# Designing a nanobody against an HTH arsR-type domain-containing protein

Target, an HTH arsR-type domain-containing protein from Hymenobacteraceae: MTDPEFDILDELYFVTPFRDLVQRTKLSPTALEQHLRELLEQGYVKCFYPDPDTEQAYESTSFGAIVRDCYFLATKAGLLEHNSR

Starting nanobody, numbered sequentially along the chain: QVQLQESGGGLVQAGGSLRLSCAASGRLPGIVAQGWFRQAPGKEREFVATIVLKSGRTYYTDSVKGRFTISRDNAKNTVYLQMNSLKPDDTAVYYCAALNLEGSGYNSDELDFYWGQGTQVTVSS

Computed backbone of the complex, before any changes:
């Protein structure tokens, strides 16, 4: 787990919209999107769209079109890895 | 199961302060984070603050930064929200929340979120 990924997971103990993640992590939207893709691919984060109650399966080709309207939550695996440090 | 009980809400004038408490009981070793959310009449519940138990790191929504402080007393299993410089816009029911990792096993993405019943905070102008 990279340092940016660790910091992002710190924000995802509770469901959090993309806009708030940008503000809290101080990452550019593009950098945050790339880290979220990596976390989603590792199974450490899940995505919700268009609302925080509707889980959205990650699809790499369509993710860029919706990412700014998504909500994110760390998975149990993500938090276990995060807390192992 | 985890049970959460909020206290400390009430009526306060603008510029005043309140301290909310949230006592946790039950399966406490699995709790990894606690937080506060609030819901004003006619609005969606919104995030206020969270504390990660292992690291002690805290996070706040922008509208409360510098005015609210989340903290935890590990010996009492109680999380607090110190609310200073209160504004009428802070009027809401405040809910304590906890995230427990031990409730759903290692092979599931499901997380156990627990919520208190809420405590009313009313800030008069």
């Amino acid at each position: 787990m990279t340092d940016p990924e660790f910091d992002i997971l710190d924000e995802l103990y509770f469901v959090t919209p993309f806009r708030d993640l940008v503000q809290r992590t101080k990452l550019s939207p593009t950098a945050l999107e790339q880290h979220l893709r990596e976390l989603l691919e590792q199974g450490y984060v899940k995505c919700f769209y268009p609302d925080p109650d509707t889980e959205q399966a990650y699809e790499s080709t369509s993710f860029g079109a919706i990412v700014r309207d998504c909500y994110f939550l760390a998975t149990k695996a993500g938090l276990l890895e995060h807390n192992s440090r | 199961q985890v049970q959460l009980q909020e206290s400390g809400g009430g009526l306060v004038q603008a510029g005043g302060s309140l301290r909310l408490s949230c006592a946790a009981s039950g399966r406490l070793p699995g709790i990894v984070a606690q937080g506060w959310f609030r819901q004003a009449p006619g609005k969606e519940r919104e995030f206020v603050a969270t504390i990660v138990l292992k690291s002690g790191r805290t996070y706040y929504t922008d509208s409360v930064k510098g005015r609210f402080t989340i903290s935890r007393d590990n010996a009492k299993n109680t999380v607090y929200l110190q609310m200073n410089s209160l504004k009428p816009d802070d009027t809401a029911v405040y809910y304590c929340a906890a995230l427990n990792l031990e409730g759903s096993g290692y092979n599931s993405d499901e997380l156990d979120f627990y919520w208190g019943q809420g405590t009313q905070v009313t800030v008069s102008s």

All structures and outcomes here came from computational prediction of the binding interface, and none was measured.

## Step 1: V32W + Y59F

V32W + Y59F performed about as well in silico as the starting design, which remained the baseline. In CDR1, Val32 had packed against target Tyr13, and the larger Trp32 also reached Leu79, Leu80 and Asn83. In CDR2, Phe59 lay against target Asp10 and Glu11, as Tyr59 had. Binder Leu101 traded packing on target Leu79 for Lys76, possibly offsetting the added surface.

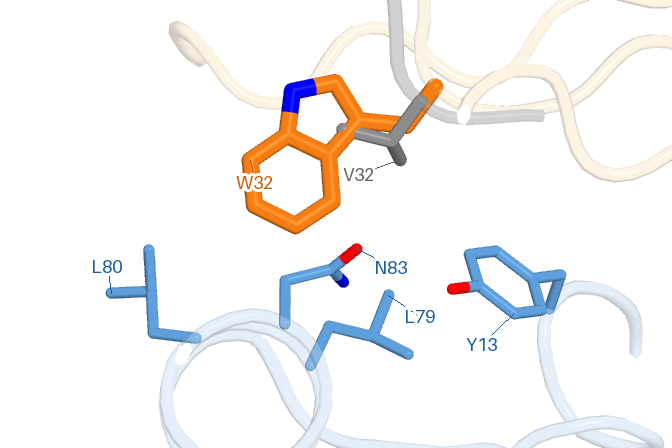
V32W beside target Tyr13, Leu79, Leu80 and Asn83, with the old side chain gray, the new one orange and target residues blue. Only one of the repeated predictions is pictured each time, with dashes for its possible hydrogen bonds; only those that persist from model to model count as bonds in the text.

## Step 2: D109S

D109S was expected to leave affinity unchanged and was not kept. Aspartate and serine at this CDR3 position both only grazed target Lys76, suggesting that the negative charge had contributed little.

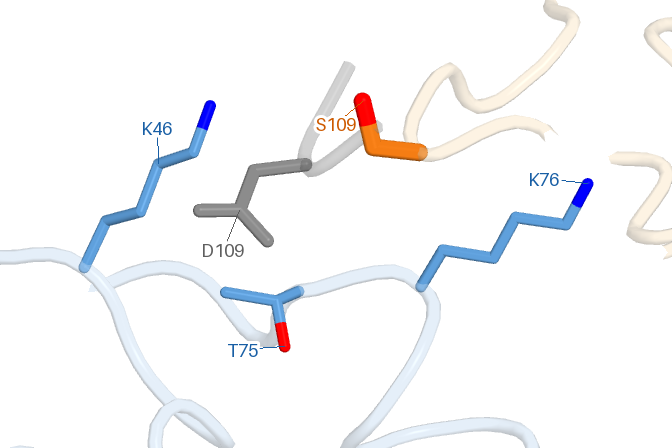
D109S near target Lys46, Thr75 and Lys76.

## Step 3: S108T + D109W

S108T + D109W also matched the baseline in silico and was set aside. In CDR3, Thr108 stayed as marginal to target Lys76 as serine had been. Trp109 gained a backbone hydrogen bond to target Lys46, but its large ring found no substantial packing.

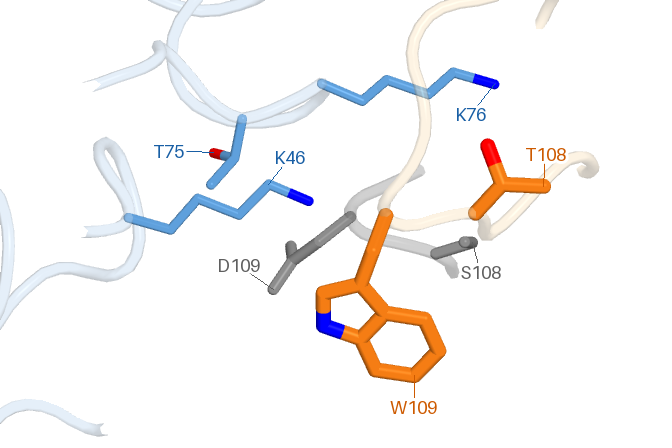
S108T + D109W near target Lys46, Thr75 and Lys76.

## Step 4: L99A

L99A was predicted to bind more tightly and became the baseline. Leu99 in CDR3 had packed against target Tyr13, whereas Ala99 met the adjacent Phe14. Binder Asp109 gained a salt bridge to target Lys46 and a backbone-to-backbone hydrogen bond with Lys76. Binder Leu101 shifted its packing from Leu79 to Lys76, which binder Leu111 released. The smaller side chain probably let CDR3 settle more favorably.

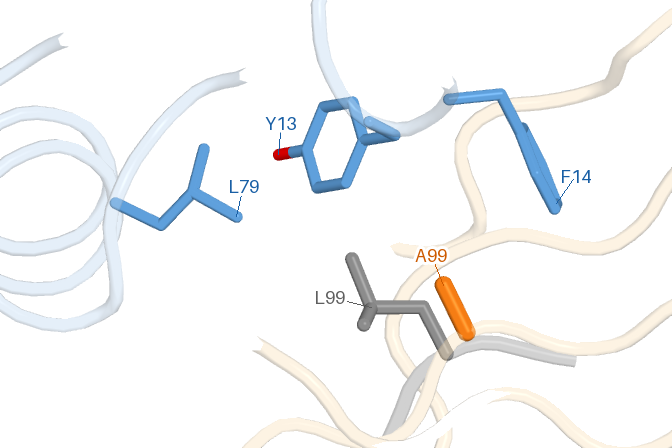
L99A beside target Tyr13, Phe14 and Leu79.

## Step 5: Q34Y + Y59F

Q34Y + Y59F outperformed the baseline in silico, and both replacements were carried forward. Tyr34 in CDR1, like glutamine, hardly reached target Phe14. Phe59 kept its packing on target Asp10 and Glu11 but lost the hydrogen bond that Tyr59 made to Asp10 in this baseline. Binder Leu101 regained target Leu79. These contacts did not clearly explain the gain or assign it to either replacement.

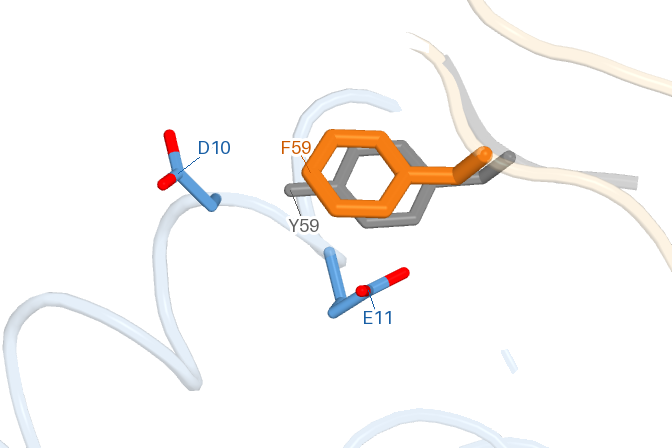
Y59F beside target Asp10 and Glu11.

## Step 6: G103F + E110W

G103F + E110W was expected to reduce affinity and was discarded. In CDR3, Phe103 only brushed target Lys76, as glycine had. Glu110 had formed a salt bridge with target Lys46, though near the like-charged Glu55. Trp110 packed against both but could not pair charges, and binder Leu101 lost Leu79. The missing salt bridge was a plausible cost, as was reduced loop flexibility without glycine.

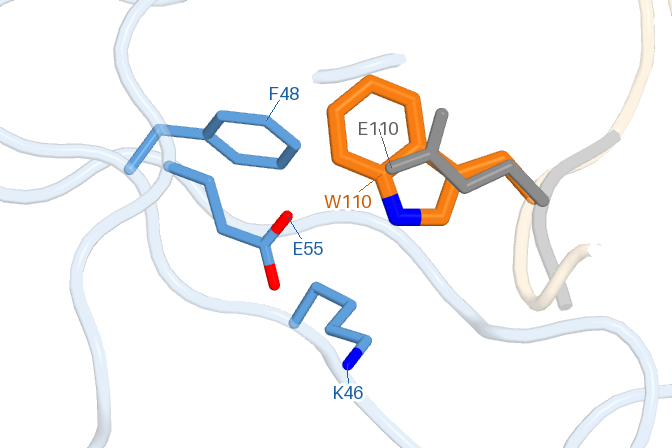
E110W beside target Lys46, Phe48 and Glu55.

## Step 7: E110D + F113H

E110D + F113H was expected to enhance affinity and became the baseline. The shorter Asp110 gave up packing on target Lys46 but preserved the salt bridge, still near Glu55. In CDR3, His113 retained phenylalanine's packing on target Phe14 and Leu73 and added a hydrogen bond to the Tyr13 backbone. Binder Ala99 also gained Tyr13. A ring that can both pack and hydrogen-bond appeared to suit this site, although neither replacement was tested alone.

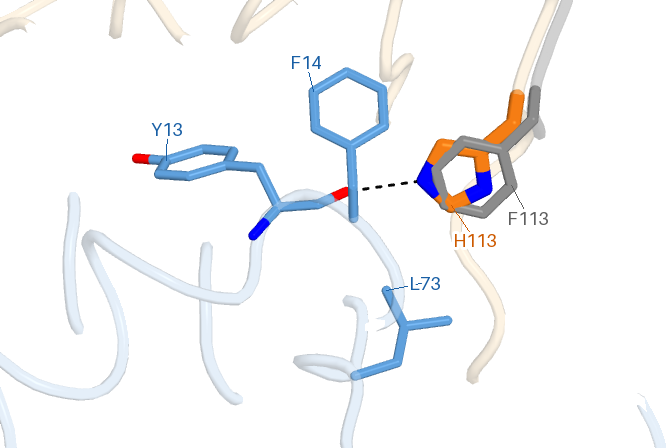
F113H beside target Tyr13, Phe14 and Leu73.

## Step 8: G105A + S108F

G105A + S108F underperformed badly in silico and was dropped. Position 105 in CDR3 had no stable target contact before or after. Phe108 packed on target Phe14, whereas serine had grazed Lys76, and the binding pose shifted. Despite new contacts elsewhere, binder Ala33, Phe37 and Phe47 lost their respective partners, target Tyr13, Phe14 and Arg24. The new ring may have competed for a surface the nanobody already covered.

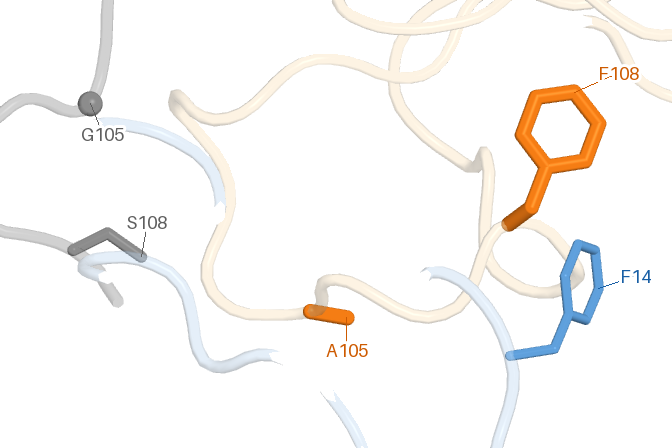
G105A + S108F with target Phe14, showing the old binder laid onto the new pose.

## Step 9: F59N + D109L

F59N + D109L was expected neither to help nor to hurt, so the baseline stood. Asn59 exchanged packing on target Asp10 and Glu11 for a hydrogen bond to Glu11. Binder Arg57 gained a salt bridge to Glu11, and binder Asp62 engaged target Gln23, so polar contacts may have compensated for the lost ring. Leu109 kept the backbone-to-backbone hydrogen bond with target Lys76, which required no particular side chain.

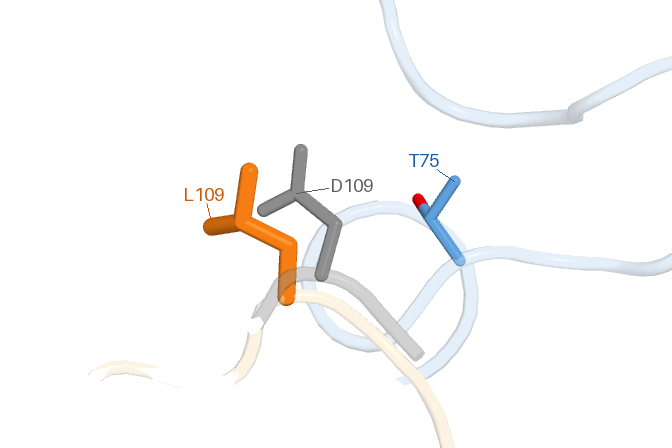
D109L beside target Thr75.

## Step 10: A99W + L101Q

A99W + L101Q was predicted to bind far more weakly and was rejected. Ala99 had fitted against target Tyr13 and Phe14, and Leu101 in CDR3 against Lys76 and Leu79. The variant could not be placed reliably on the target. Crowding at 99 and loss of a hydrophobic side chain at 101 were both possible causes.

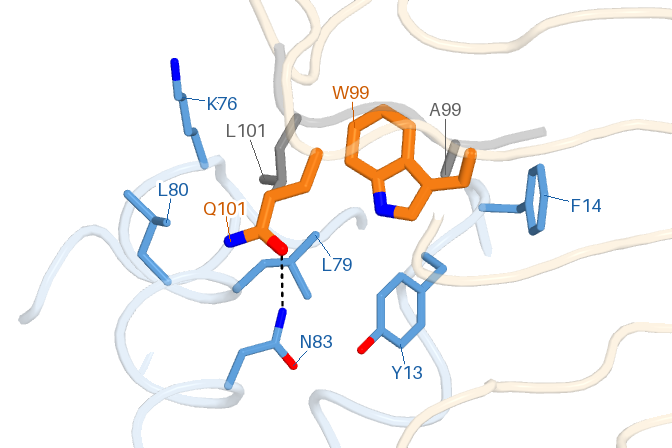
A99W + L101Q with target Tyr13, Phe14, Lys76 and Leu79.

## Step 11: V52I + L111I

V52I + L111I was expected to help and became the baseline. In CDR2, Ile52 kept valine's contact with target Tyr13 and extended to Asp10. In CDR3, Ile111 added target Leu73 to leucine's contacts with Lys76 and Leu79. These modest changes in size and branching seemed to improve the fit without sacrificing hydrophobic character.

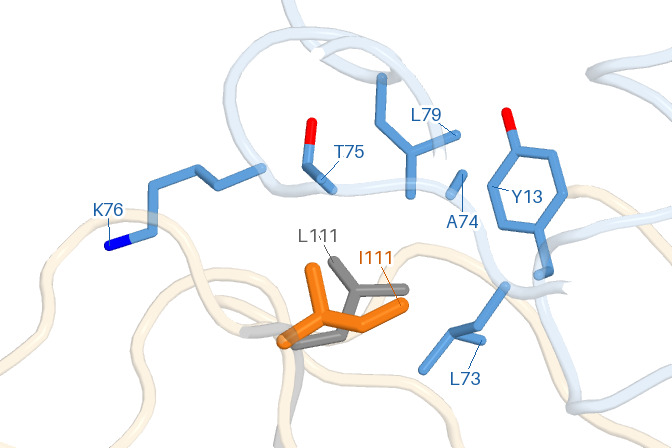
L111I beside target Leu73, Lys76 and Leu79.

## Step 12: V32I + K54E

Predicted affinity held steady with V32I + K54E, which was not adopted. Ile32 packed on target Tyr13 as valine had. In CDR2, Lys54 had packed on target Asn83 and hydrogen-bonded to its backbone; Glu54 also packed on and bonded to Asn83, suggesting that charge mattered little there. Binder Ile111 gained target Tyr13 while Leu101 lost Leu79.

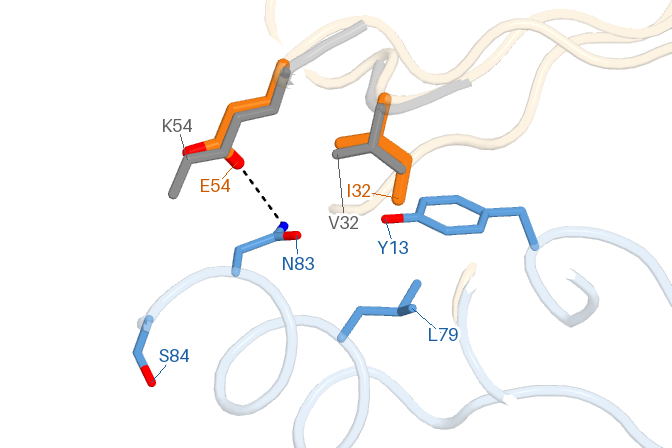
V32I + K54E beside target Tyr13, Leu79 and Asn83.

## Step 13: S108T + D109V

S108T + D109V tied with the baseline in silico and was not retained. Thr108 again only skimmed target Lys76. Val109 preserved aspartate's packing on target Thr75 and its backbone bond with Lys76, and added packing on Lys46. Binder Asn107 gained a backbone hydrogen bond to Lys76. Extra contacts in this stretch apparently added little.

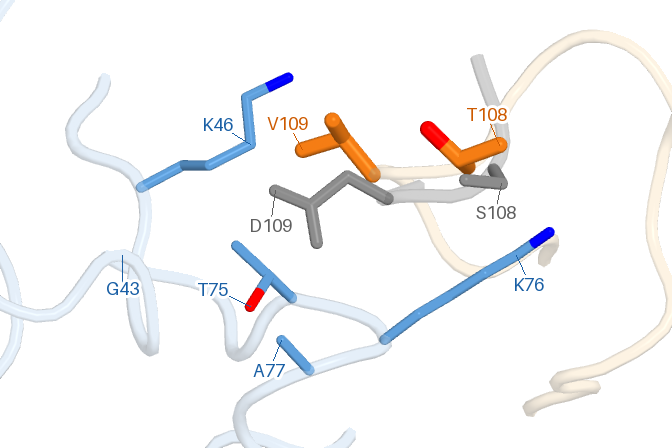
S108T + D109V near target Lys46, Thr75 and Lys76.

## Step 14: I111V

I111V was predicted to bind about as tightly as the baseline, which was kept. Val111 retained target Leu79 but lost Leu73 and Lys76. Binder Ala99 lost target Tyr13, while Arg57 gained Phe6. A smaller branched hydrophobic residue was thus tolerated, although the contacts did not fully explain why.

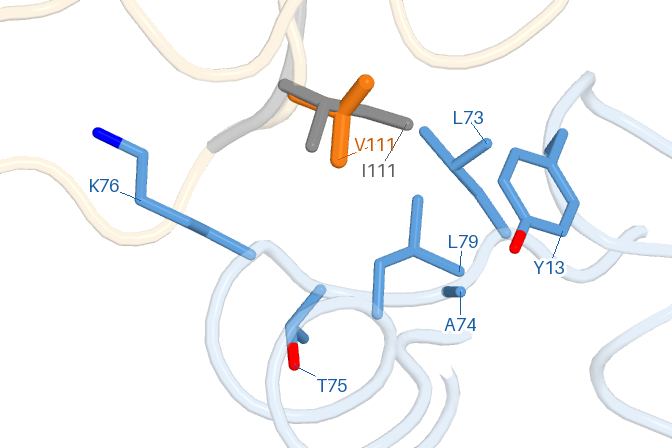
I111V beside target Leu73, Lys76 and Leu79.

## Step 15: G35A + A99E

G35A + A99E was expected to hurt severely and was discarded. Gly35 in CDR1 had lain at the fringe of target Phe14, and Ala99 had packed on Tyr13 and Phe14. No dependable binding pose emerged for the variant. Burying a larger, charged residue against those rings was probably costly, though the added methyl at 35 could also have interfered.

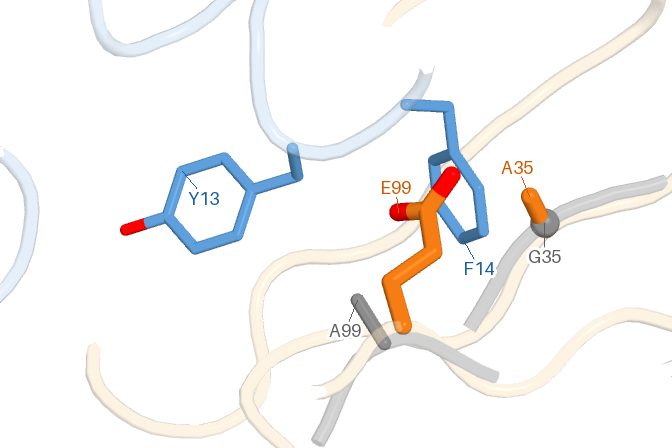
G35A + A99E with target Tyr13 and Phe14, showing the variant laid onto the earlier design's pose.

## Step 16: A97S + I111T

A97S + I111T underperformed in silico and was not kept. Ser97 in CDR3 still packed on target Phe14, as alanine had. Thr111 made only glancing contact with target Leu73, Lys76 and Leu79, where isoleucine had packed, and binder Thr50 lost Phe14. Since the similarly shaped Val111 had been tolerated, the likely cost was placing a hydroxyl against nonpolar surface at one or both positions.

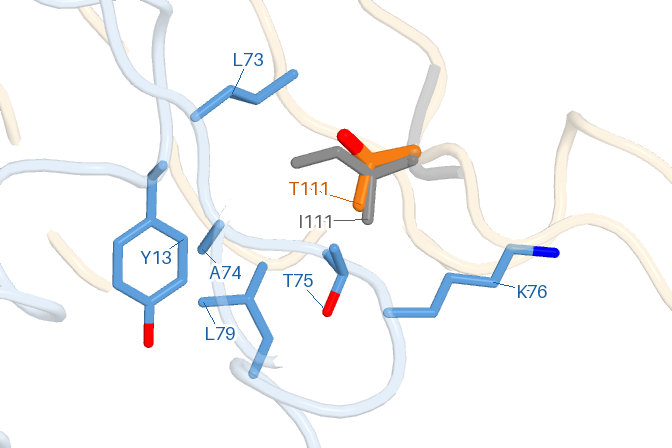
I111T beside target Leu73, Lys76 and Leu79.

## Step 17: F59Y + I111L

F59Y + I111L, which restored two starting residues, was predicted to bind more weakly and was rejected. Tyr59 kept its packing and recovered the hydrogen bond to target Asp10. Leu111 held target Leu79 but exchanged Leu73 and Lys76 for Tyr13. Binder Thr50 lost Phe14, and Leu101 lost Leu79. The restored hydrogen bond seemingly could not offset the altered packing.

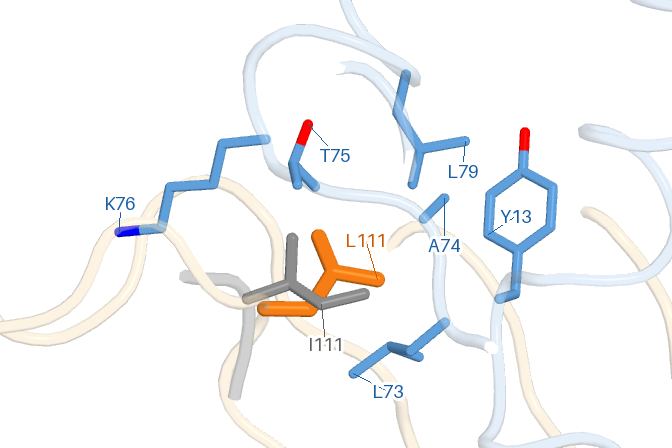
I111L beside target Tyr13, Leu73, Lys76 and Leu79.

## The resulting design

The best design came from step 11 and carried Q34Y + V52I + Y59F + L99A + E110D + L111I + F113H. It far outperformed the starting nanobody in silico, with a confidently predicted interface.

Final sequence: QVQLQESGGGLVQAGGSLRLSCAASGRLPGIVAYGWFRQAPGKEREFVATIILKSGRTFYTDSVKGRFTISRDNAKNTVYLQMNSLKPDDTAVYYCAAANLEGSGYNSDDIDHYWGQGTQVTVSS

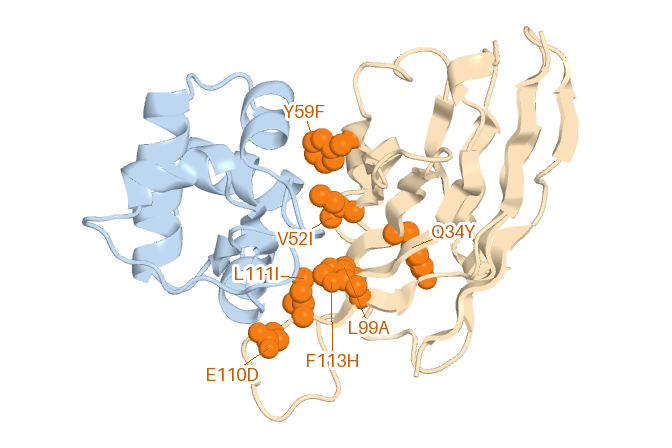
The final complex, with the target pale blue, the binder pale orange and side chains that differ from the start as orange spheres.

## What the predictions favored

The interface centered on the target's loop residues Tyr13 and Phe14, surrounded by binder Val32, Ala33, Phe37, Thr50, Ile52, Ala97, Ala99 and His113. The predictions favored a small side chain at 99, the only position where a lone replacement helped. With less certainty, they favored isoleucine at 52 and a hydrogen-bonding ring at 113.

Target Leu73, Lys76 and Leu79 formed another patch, best served by hydrophobic Leu101 and isoleucine or valine at 111. Around the edges, the favored designs paired an acid at 110 with target Lys46, and binder Arg57 with target Asp10. Position 59 accepted phenylalanine or asparagine, while 32, 54 and especially 109 tolerated varied side chains.

The predictions argued against bulk or charge at 99, polar residues at 97, 101 or 111, a large ring at 108, and loss of the acid at 110. Each warning came from paired replacements, some of which also removed a glycine, so individual blame remained uncertain.